A nanobody against an archaeal prefoldin beta subunit

The target is the beta subunit of the archaeal chaperone prefoldin: MATMDKRQQFSGMVQEHQAITQQIAALQGQLSELEATVDYVKSQPEDRAIYRNAGAVLVEVDDRASLQNDLKSTIERVSLALERYVTRENEIKSAYETLAKELEGSK

The starting binder is a nanobody, numbered here sequentially along its chain: QVQLVESGGGLVQPGGRLRLSCAASGFTLPILRMQWYRQSPGTERELVAAINGLVDITDYGDSVKGRFTISRDNAKTTVYLEMNSLKPEDTATYYCSAFDGSRLYWGRGTQVTVSS

Predicted complex (target, then binder):
Amino acid sequence: MATMDKRQQFSGMVQEHQAITQQIAALQGQLSELEATVDYVKSQPEDRAIYRNAGAVLVEVDDRASLQNDLKSTIERVSLALERYVTRENEIKSAYETLAKELEGSK
Amino acid sequence: QVQLVESGGGLVQPGGRLRLSCAASGFTLPILRMQWYRQSPGTERELVAAINGLVDITDYGDSVKGRFTISRDNAKTTVYLEMNSLKPEDTATYYCSAFDGSRLYWGRGTQVTVSS
């Protein structure tokens, strides 16, 4: 009973850790794309029309400064989420290693 | 080896001022976020201020807005916390933290005591 509970708990932690690792990778990729987007917008001549996706259509960006502020806010939000996921990963990794040692020690 | 070293803590009277510094060294990746947290005995660690290294957006805990200012140097390896109008409630250990996109690092903390 207790060994089965810890074995099941360990398996659940491994699965959660894998899911969090995948989410971390996705957020890192998203952040890279956002950073590149900021650079692309910044590099365009002032008088060049810039468009954004709005569902099934492209909409001309009326105000580049507003777009840049929106992108920067998104970068901050993604950066914070990434930090939180990394923090959670460390907590799970620590708990998972502790439980693995307990299971090994009871052999 | 990554290091975060806080300095500038001390004892100050209510209404006083302090400037905390956190020097970061040993990072091989650009620092994405740097922040100050604080913790009093028996409480959870709480965010005081943060600055994003990519976009220079700052954030503050509600209890310190308007009194504290986070900033960083041009090399983006040192972060500062200017603390004005200090209150006894600000008494805590202040921790510097830095996030490089993969790992979150913590300093050892510096004590701030505001005694009435």
């Amino acid at each position: 009973m207790a060994t089965m509970d810890k074995r099941q708990q360990f398996s659940g932690m491994v699965q959660e850790h894998q899911a969090i690792t995948q989410q971390i990778a996705a957020l890192q990729g998203q952040l890279s794309e956002l950073e590149a987007t900021v650079d692309y917008v910044k590099s365009q001549p002032e008088d060049r029309a810039i468009y954004r996706n709005a569902g099934a259509v492209l909409v001309e960006v009326d105000d580049r400064a507003s777009l840049q502020n929106d992108l920067k806010s998104t970068i901050e939000r993604v950066s914070l989420a990434l930090e939180r996921y990394v923090t959670r990963e460390n907590e799970i990794k620590s708990a998972y290693e502790t439980l693995a040692k307990e299971l090994e020690g009871s052999k | 080896q990554v290091q975060l070293v806080e300095s500038g803590g001390g004892l100050v009277q209510p209404g006083g001022r302090l400037r905390l510094s956190c020097a970061a060294s040993g990072f091989t990746l650009p620092i994405l976020r740097m922040q100050w947290y604080r913790q009093s005995p028996g409480t959870e660690r709480e965010l005081v201020a943060a600055i994003n290294g990519l976009v220079d957006i700052t954030d503050y805990g509600d209890s310190v807005k308007g009194r504290f200012t986070i900033s960083r140097d041009n090399a983006k390896t040192t972060v500062y916390l200017e603390m004005n109008s200090l209150k006894p409630e600000d008494t805590a250990t202040y921790y510097c933290s830095a996030f490089d996109g993969s790992r979150l690092y913590w300093g050892r903390g510096t004590q701030v005591t505001v005694s009435s």

The nanobody sits against a helical surface of the target. Its Arg33 forms salt bridges with target Glu76 and Glu83, flanked by hydrogen bonds from binder Gln35 and Asn52. CDR2 lays aliphatic side chains around target Lys72 and Ile75, while Phe99 of CDR3 rests on target Leu82, Glu83 and Val86. All structures and binding outcomes here are predictions from modeling, not measurements. Each mutant is compared with the reference, the best design so far.

1. With the edit L104I, the binder is predicted to bind about as strongly. In CDR3, Leu104 touches only target Glu83, whereas the branched isoleucine also reaches Val86 and Thr87. The wider contact brings no evident gain, and the reference stays.

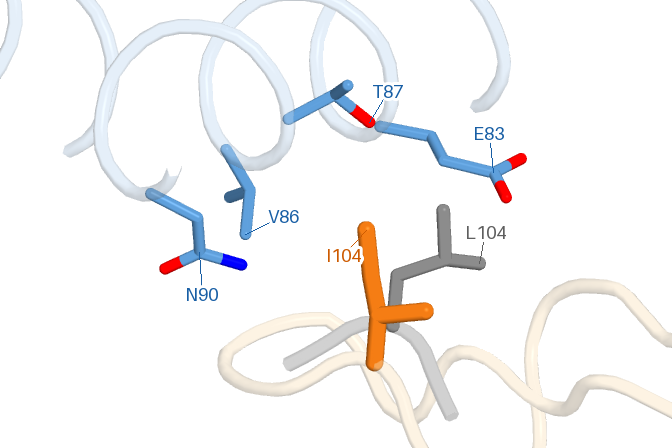
L104I beside target Glu83, Val86 and Thr87, with the old side chain gray, the new one orange and target residues blue. Each close-up shows one of several predicted models, with close polar atoms joined by dashes; a bond that most other predictions lack is treated as absent in the text.

2. The short version for L32Q/L54I: likely worse binding. Leu32 in CDR1 lies against target Leu31, and Leu54 in CDR2 against Leu31, Glu35 and Ile75. One edit adds polarity and the other moves a branch point, but the mutant cannot be placed reliably and their effects cannot be separated. The pair is dropped.

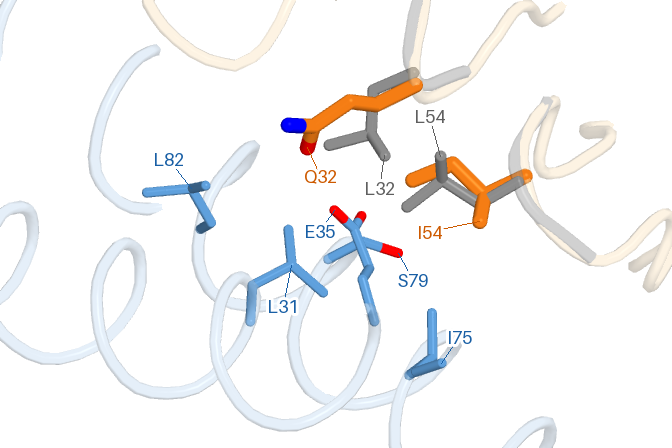
L32Q/L54I near target Leu31, Glu35 and Ile75.

3. For I57N, the computed effect on binding is strongly unfavorable. Ile57 of CDR2 packs against target Lys72 and Glu76, charged residues whose stems offer nonpolar surface. Asparagine probably covers those stems poorly, though the model gives no dependable pose to confirm it. Isoleucine stays.

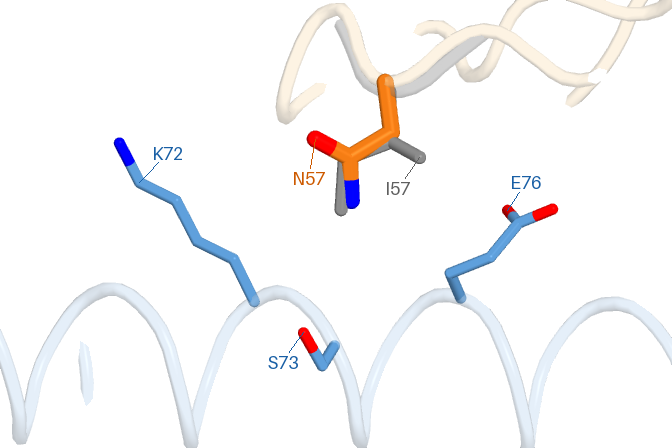
I57N overlaid on the reference pose, by target Lys72 and Glu76.

4. Judged against the reference, the R103E mutant's predicted hold is far looser. Arg103 in CDR3 only grazes target Val86, and the mutant's placement is uncertain, so contacts do not explain the loss. Reversing a charge near an acidic surface may be responsible. The edit is discarded.

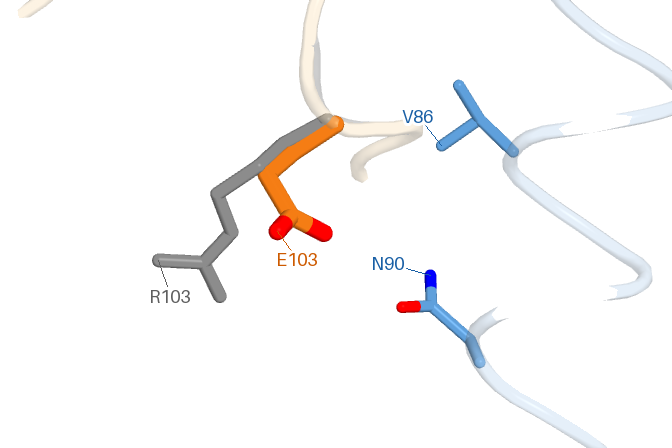
R103E overlaid on the reference pose, by target Val86 and Asn90.

5. If the binder carries V55Q, it is expected to bind much less strongly. Val55 in CDR2 nestles against target Lys72 and Ile75. The longer, polar glutamine has no settled pose, and plausibly suits this hydrocarbon patch less well than compact valine, which is retained.

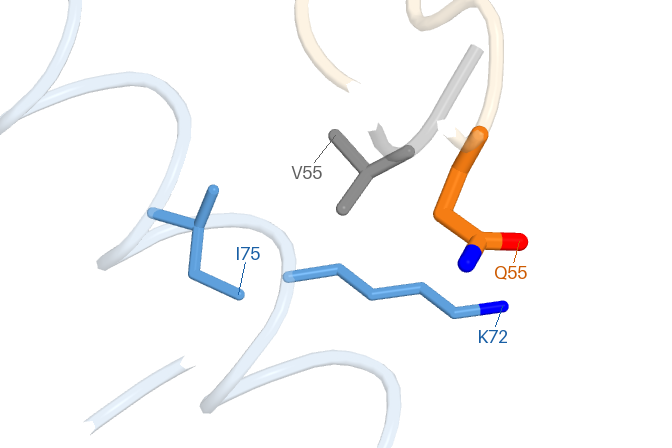
V55Q overlaid on the reference pose, by target Lys72 and Ile75.

6. For G101Y, the forecast is better binding. Gly101 in CDR3 offers only a backbone hydrogen bond to target Gln28. Tyrosine keeps that bond, packs against Leu31 and hydrogen-bonds to Glu35, a natural use of a nonpolar ring with a polar tip. These additions apparently outweigh the loss of contact between binder Arg33 and target Leu80. The mutant becomes the reference.

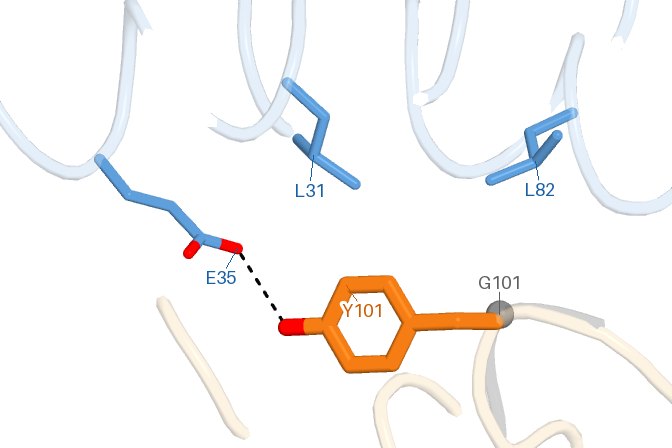
G101Y among target Leu31, Glu35 and Leu82.

7. Evaluated alone, L32Q is predicted to be strongly unfavorable. In the current reference, binder Leu32 rests on target Ser79. Glutamine lies against Leu31 instead, and binder Arg33 regains Leu80. Setting an amide against a leucine without a new hydrogen bond may be the cost. Leu32 stays.

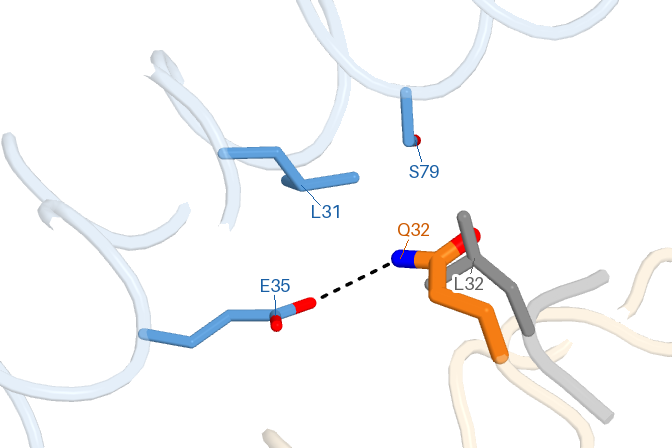
L32Q near target Leu31, Glu35 and Ser79.

8. Relative to the reference, R33N has a far weaker modeled grip. Arg33 in CDR1 pairs with target Glu76 and Glu83 and leans on Ser79. Short, neutral asparagine cannot form salt bridges, which likely explains the loss, and no reliable pose emerges. Arginine is kept.

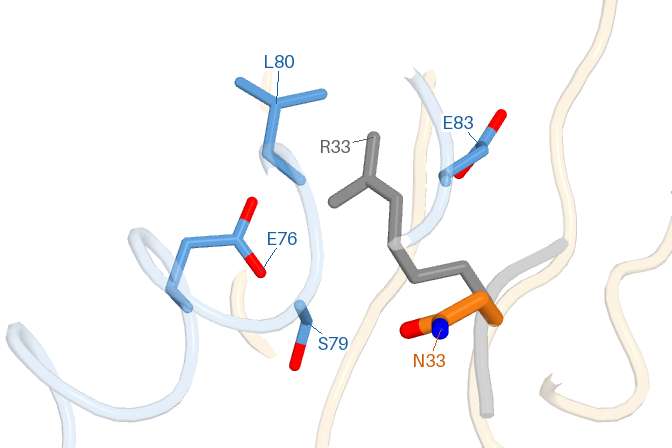
R33N overlaid on the reference pose, by target Glu76, Ser79 and Glu83.

9. Edited by L32F/R33T, the binder is predicted to bind much less strongly. Phenylalanine adds bulk where Leu32 meets target Ser79, and threonine removes the charge that pairs with Glu76 and Glu83. The latter would echo R33N, but the binding mode is unresolved and neither edit is isolated. Both are dropped.

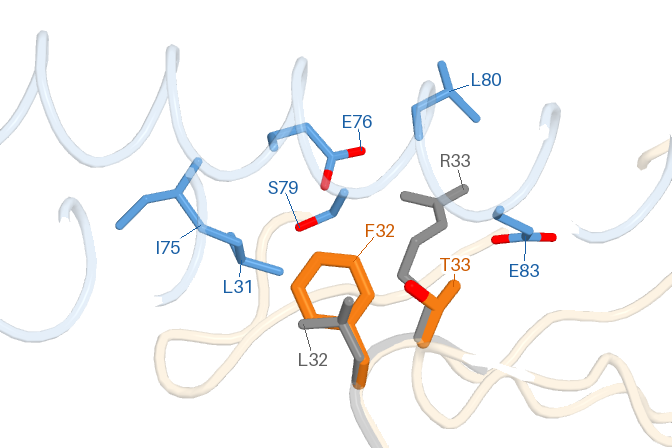
L32F/R33T overlaid on the reference pose, by target Glu76, Ser79 and Glu83.

10. In brief, for Y101V/R103L: likely much worse binding. Valine lacks the hydroxyl that Tyr101 offers target Glu35, and leucine removes the positive charge beside Val86. The model cannot position this mutant with confidence, and either CDR3 edit could be responsible. The reference stands.

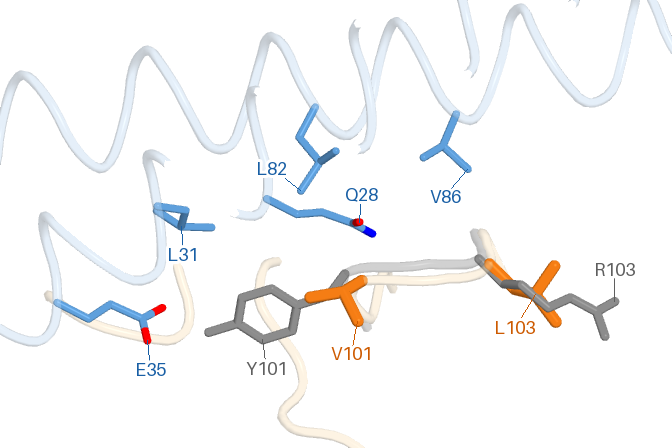
Y101V/R103L overlaid on the reference pose, by target Leu31, Glu35 and Val86.

11. The computed call on L54I alone is favorable. Binder Leu54 now touches target Glu35 and Ile75, and isoleucine keeps only Glu35. Meanwhile binder Ser102, in CDR3, gains a hydrogen bond to target Gln28. The benefit may therefore come from a small change in how the nanobody sits. This edit, earlier part of an unfavorable pair, is carried into the new reference.

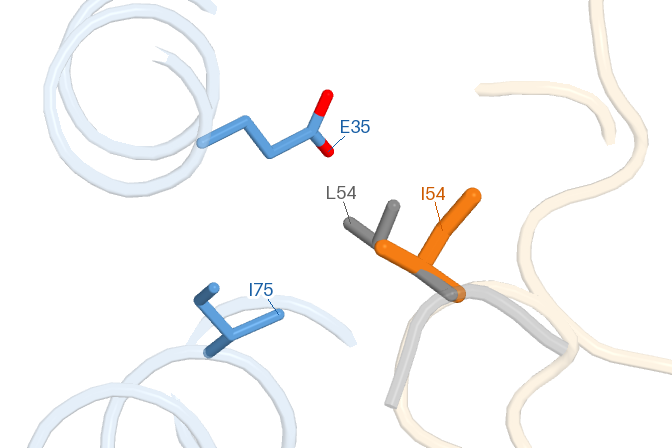
L54I beside target Glu35 and Ile75.

12. Judged against the reference, the L29R/L104I mutant's predicted hold is firmer. Position 29 in CDR1 makes no lasting target contact as leucine or arginine, while Ile104 again extends from target Glu83 to Val86 and Thr87. Arginine might complement the acidic target from a distance, but L104I was neutral only in an earlier background, so neither edit can claim the gain. Both enter the reference.

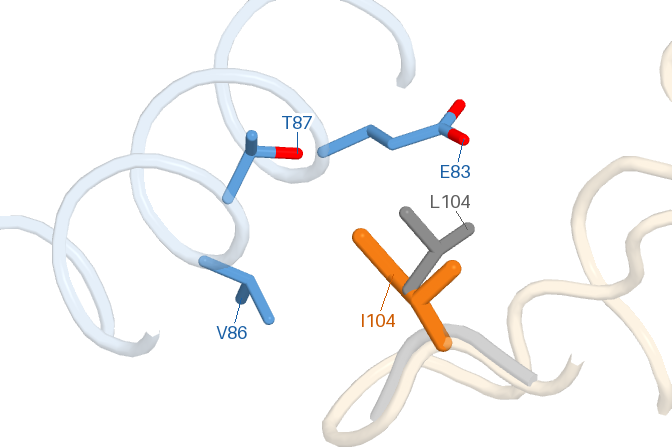
L104I beside target Glu83, Val86 and Thr87.

13. With Y101V alone, the binder is expected to bind much less strongly. Tyr101 packs on target Leu31 and Glu35 and hydrogen-bonds to the latter. Valine keeps the backbone bond to Gln28 but otherwise touches only Leu82, and binder Ser102 loses its bond to Gln28. Valine seems too short for the site, and tyrosine stays.

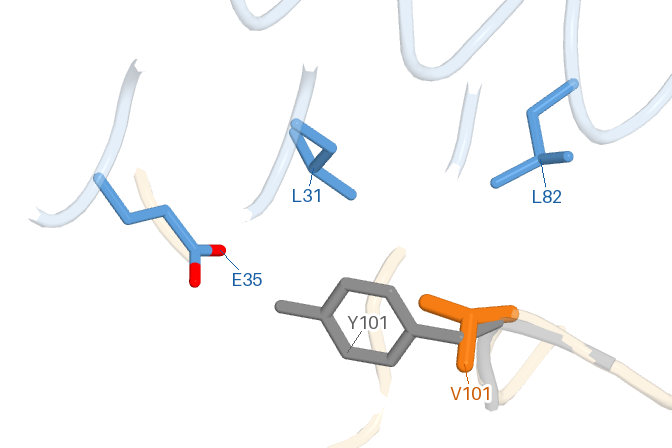
Y101V among target Leu31, Glu35 and Leu82.

14. The short version for Y101N: likely much worse binding. Asparagine gives up target Leu31 and Glu35, adding packing and a hydrogen bond at Gln28 to the backbone bond there. Binder Ile54 picks up target Ile75, but binder Ser102 lets go of Gln28. Polarity without reach appears insufficient, and the edit is dropped.

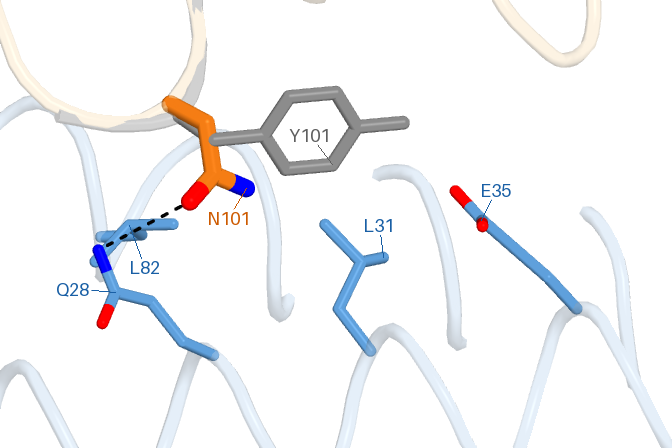
Y101N among target Gln28, Leu31 and Glu35.

15. For F99Y/S102Q, the predicted effect is strongly unfavorable. One edit adds a hydroxyl to the ring lying on target Leu82, Glu83 and Val86, and the other lengthens the side chain bonded to Gln28. Either could crowd CDR3, but no trustworthy pose shows which. Neither is kept.

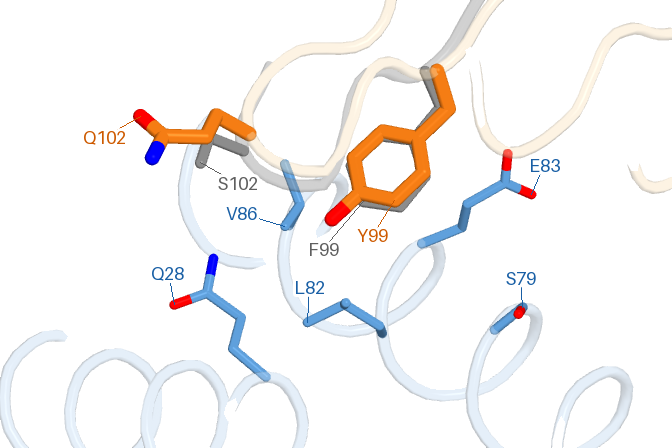
F99Y/S102Q near target Gln28, Leu82, Glu83 and Val86.

16. Against the reference, Y101G has a far looser computed hold. Restoring glycine preserves the backbone bond to target Gln28 and removes the contacts with Leu31 and Glu35. This points to the tyrosine side chain as the source of the advantage, and it stays.

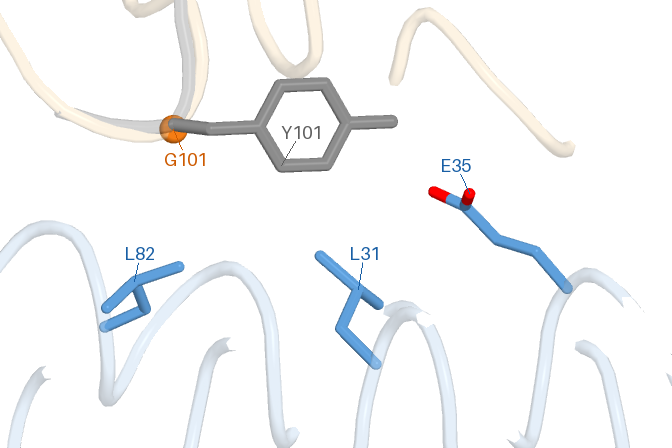
Y101G among target Leu31, Glu35 and Leu82.

17. If the binder carries Y101M, it is predicted to bind less strongly. Methionine keeps the backbone bond and packs on target Gln28, Leu31 and Leu82, while binder Ile54 gains target Ile75, but position 101 no longer meets Glu35. The loss is milder than with valine, asparagine or glycine, suggesting that covering Leu31 supplies part of tyrosine's benefit and engaging Glu35 adds more. The reference is unchanged.

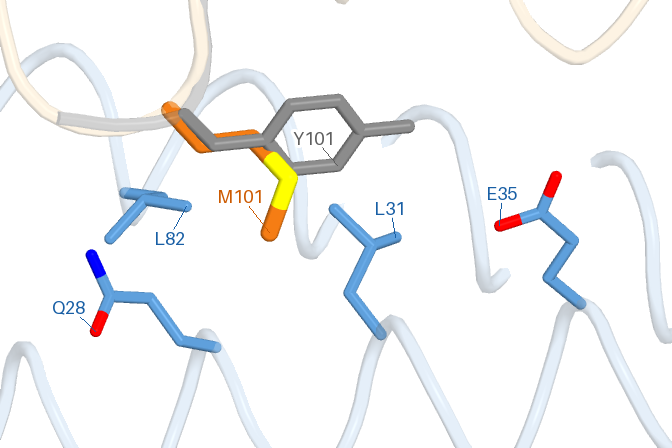
Y101M among target Gln28, Leu31, Glu35 and Leu82.

The best design overall is mutant 12, which carries L29R/L54I/G101Y/L104I: QVQLVESGGGLVQPGGRLRLSCAASGFTRPILRMQWYRQSPGTERELVAAINGIVDITDYGDSVKGRFTISRDNAKTTVYLEMNSLKPEDTATYYCSAFDYSRIYWGRGTQVTVSS

It is predicted to bind far better than the starting nanobody, with moderate confidence in the modeled interface.

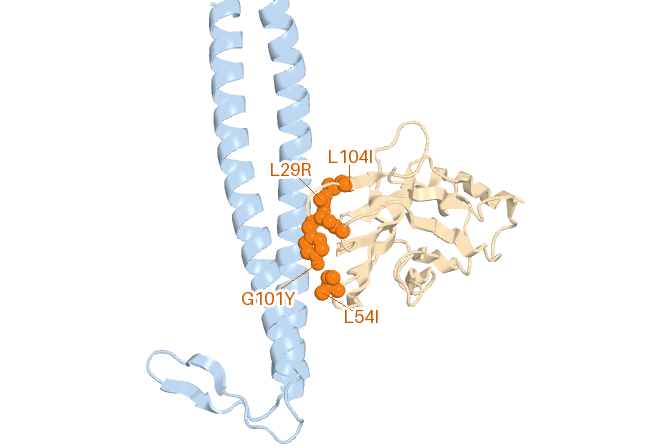
The final complex, with the target pale blue, the binder pale orange and side chains that differ from the start as orange spheres.

The predictions favor a binder that meets this target's glutamates with charge or hydrogen bonds and covers the hydrocarbon around them. Binder position 33 wants arginine's long, positive side chain for target Glu76 and Glu83, and position 101 wants tyrosine to span target Leu31 and Glu35. Aliphatic residues suit the adjoining surface: leucine at 32, isoleucine at 54 and 57, and valine at 55. Binder Gln35, Asn52, Phe99 and Ser102 also contribute contacts, though none is tested alone, and Arg29 and Ile104 are favored only as a pair. The models argue against polar amides at 32, 55 and 57, short neutral residues at 33, an acid in place of Arg103, and side chains at 101 that fail to engage target Glu35.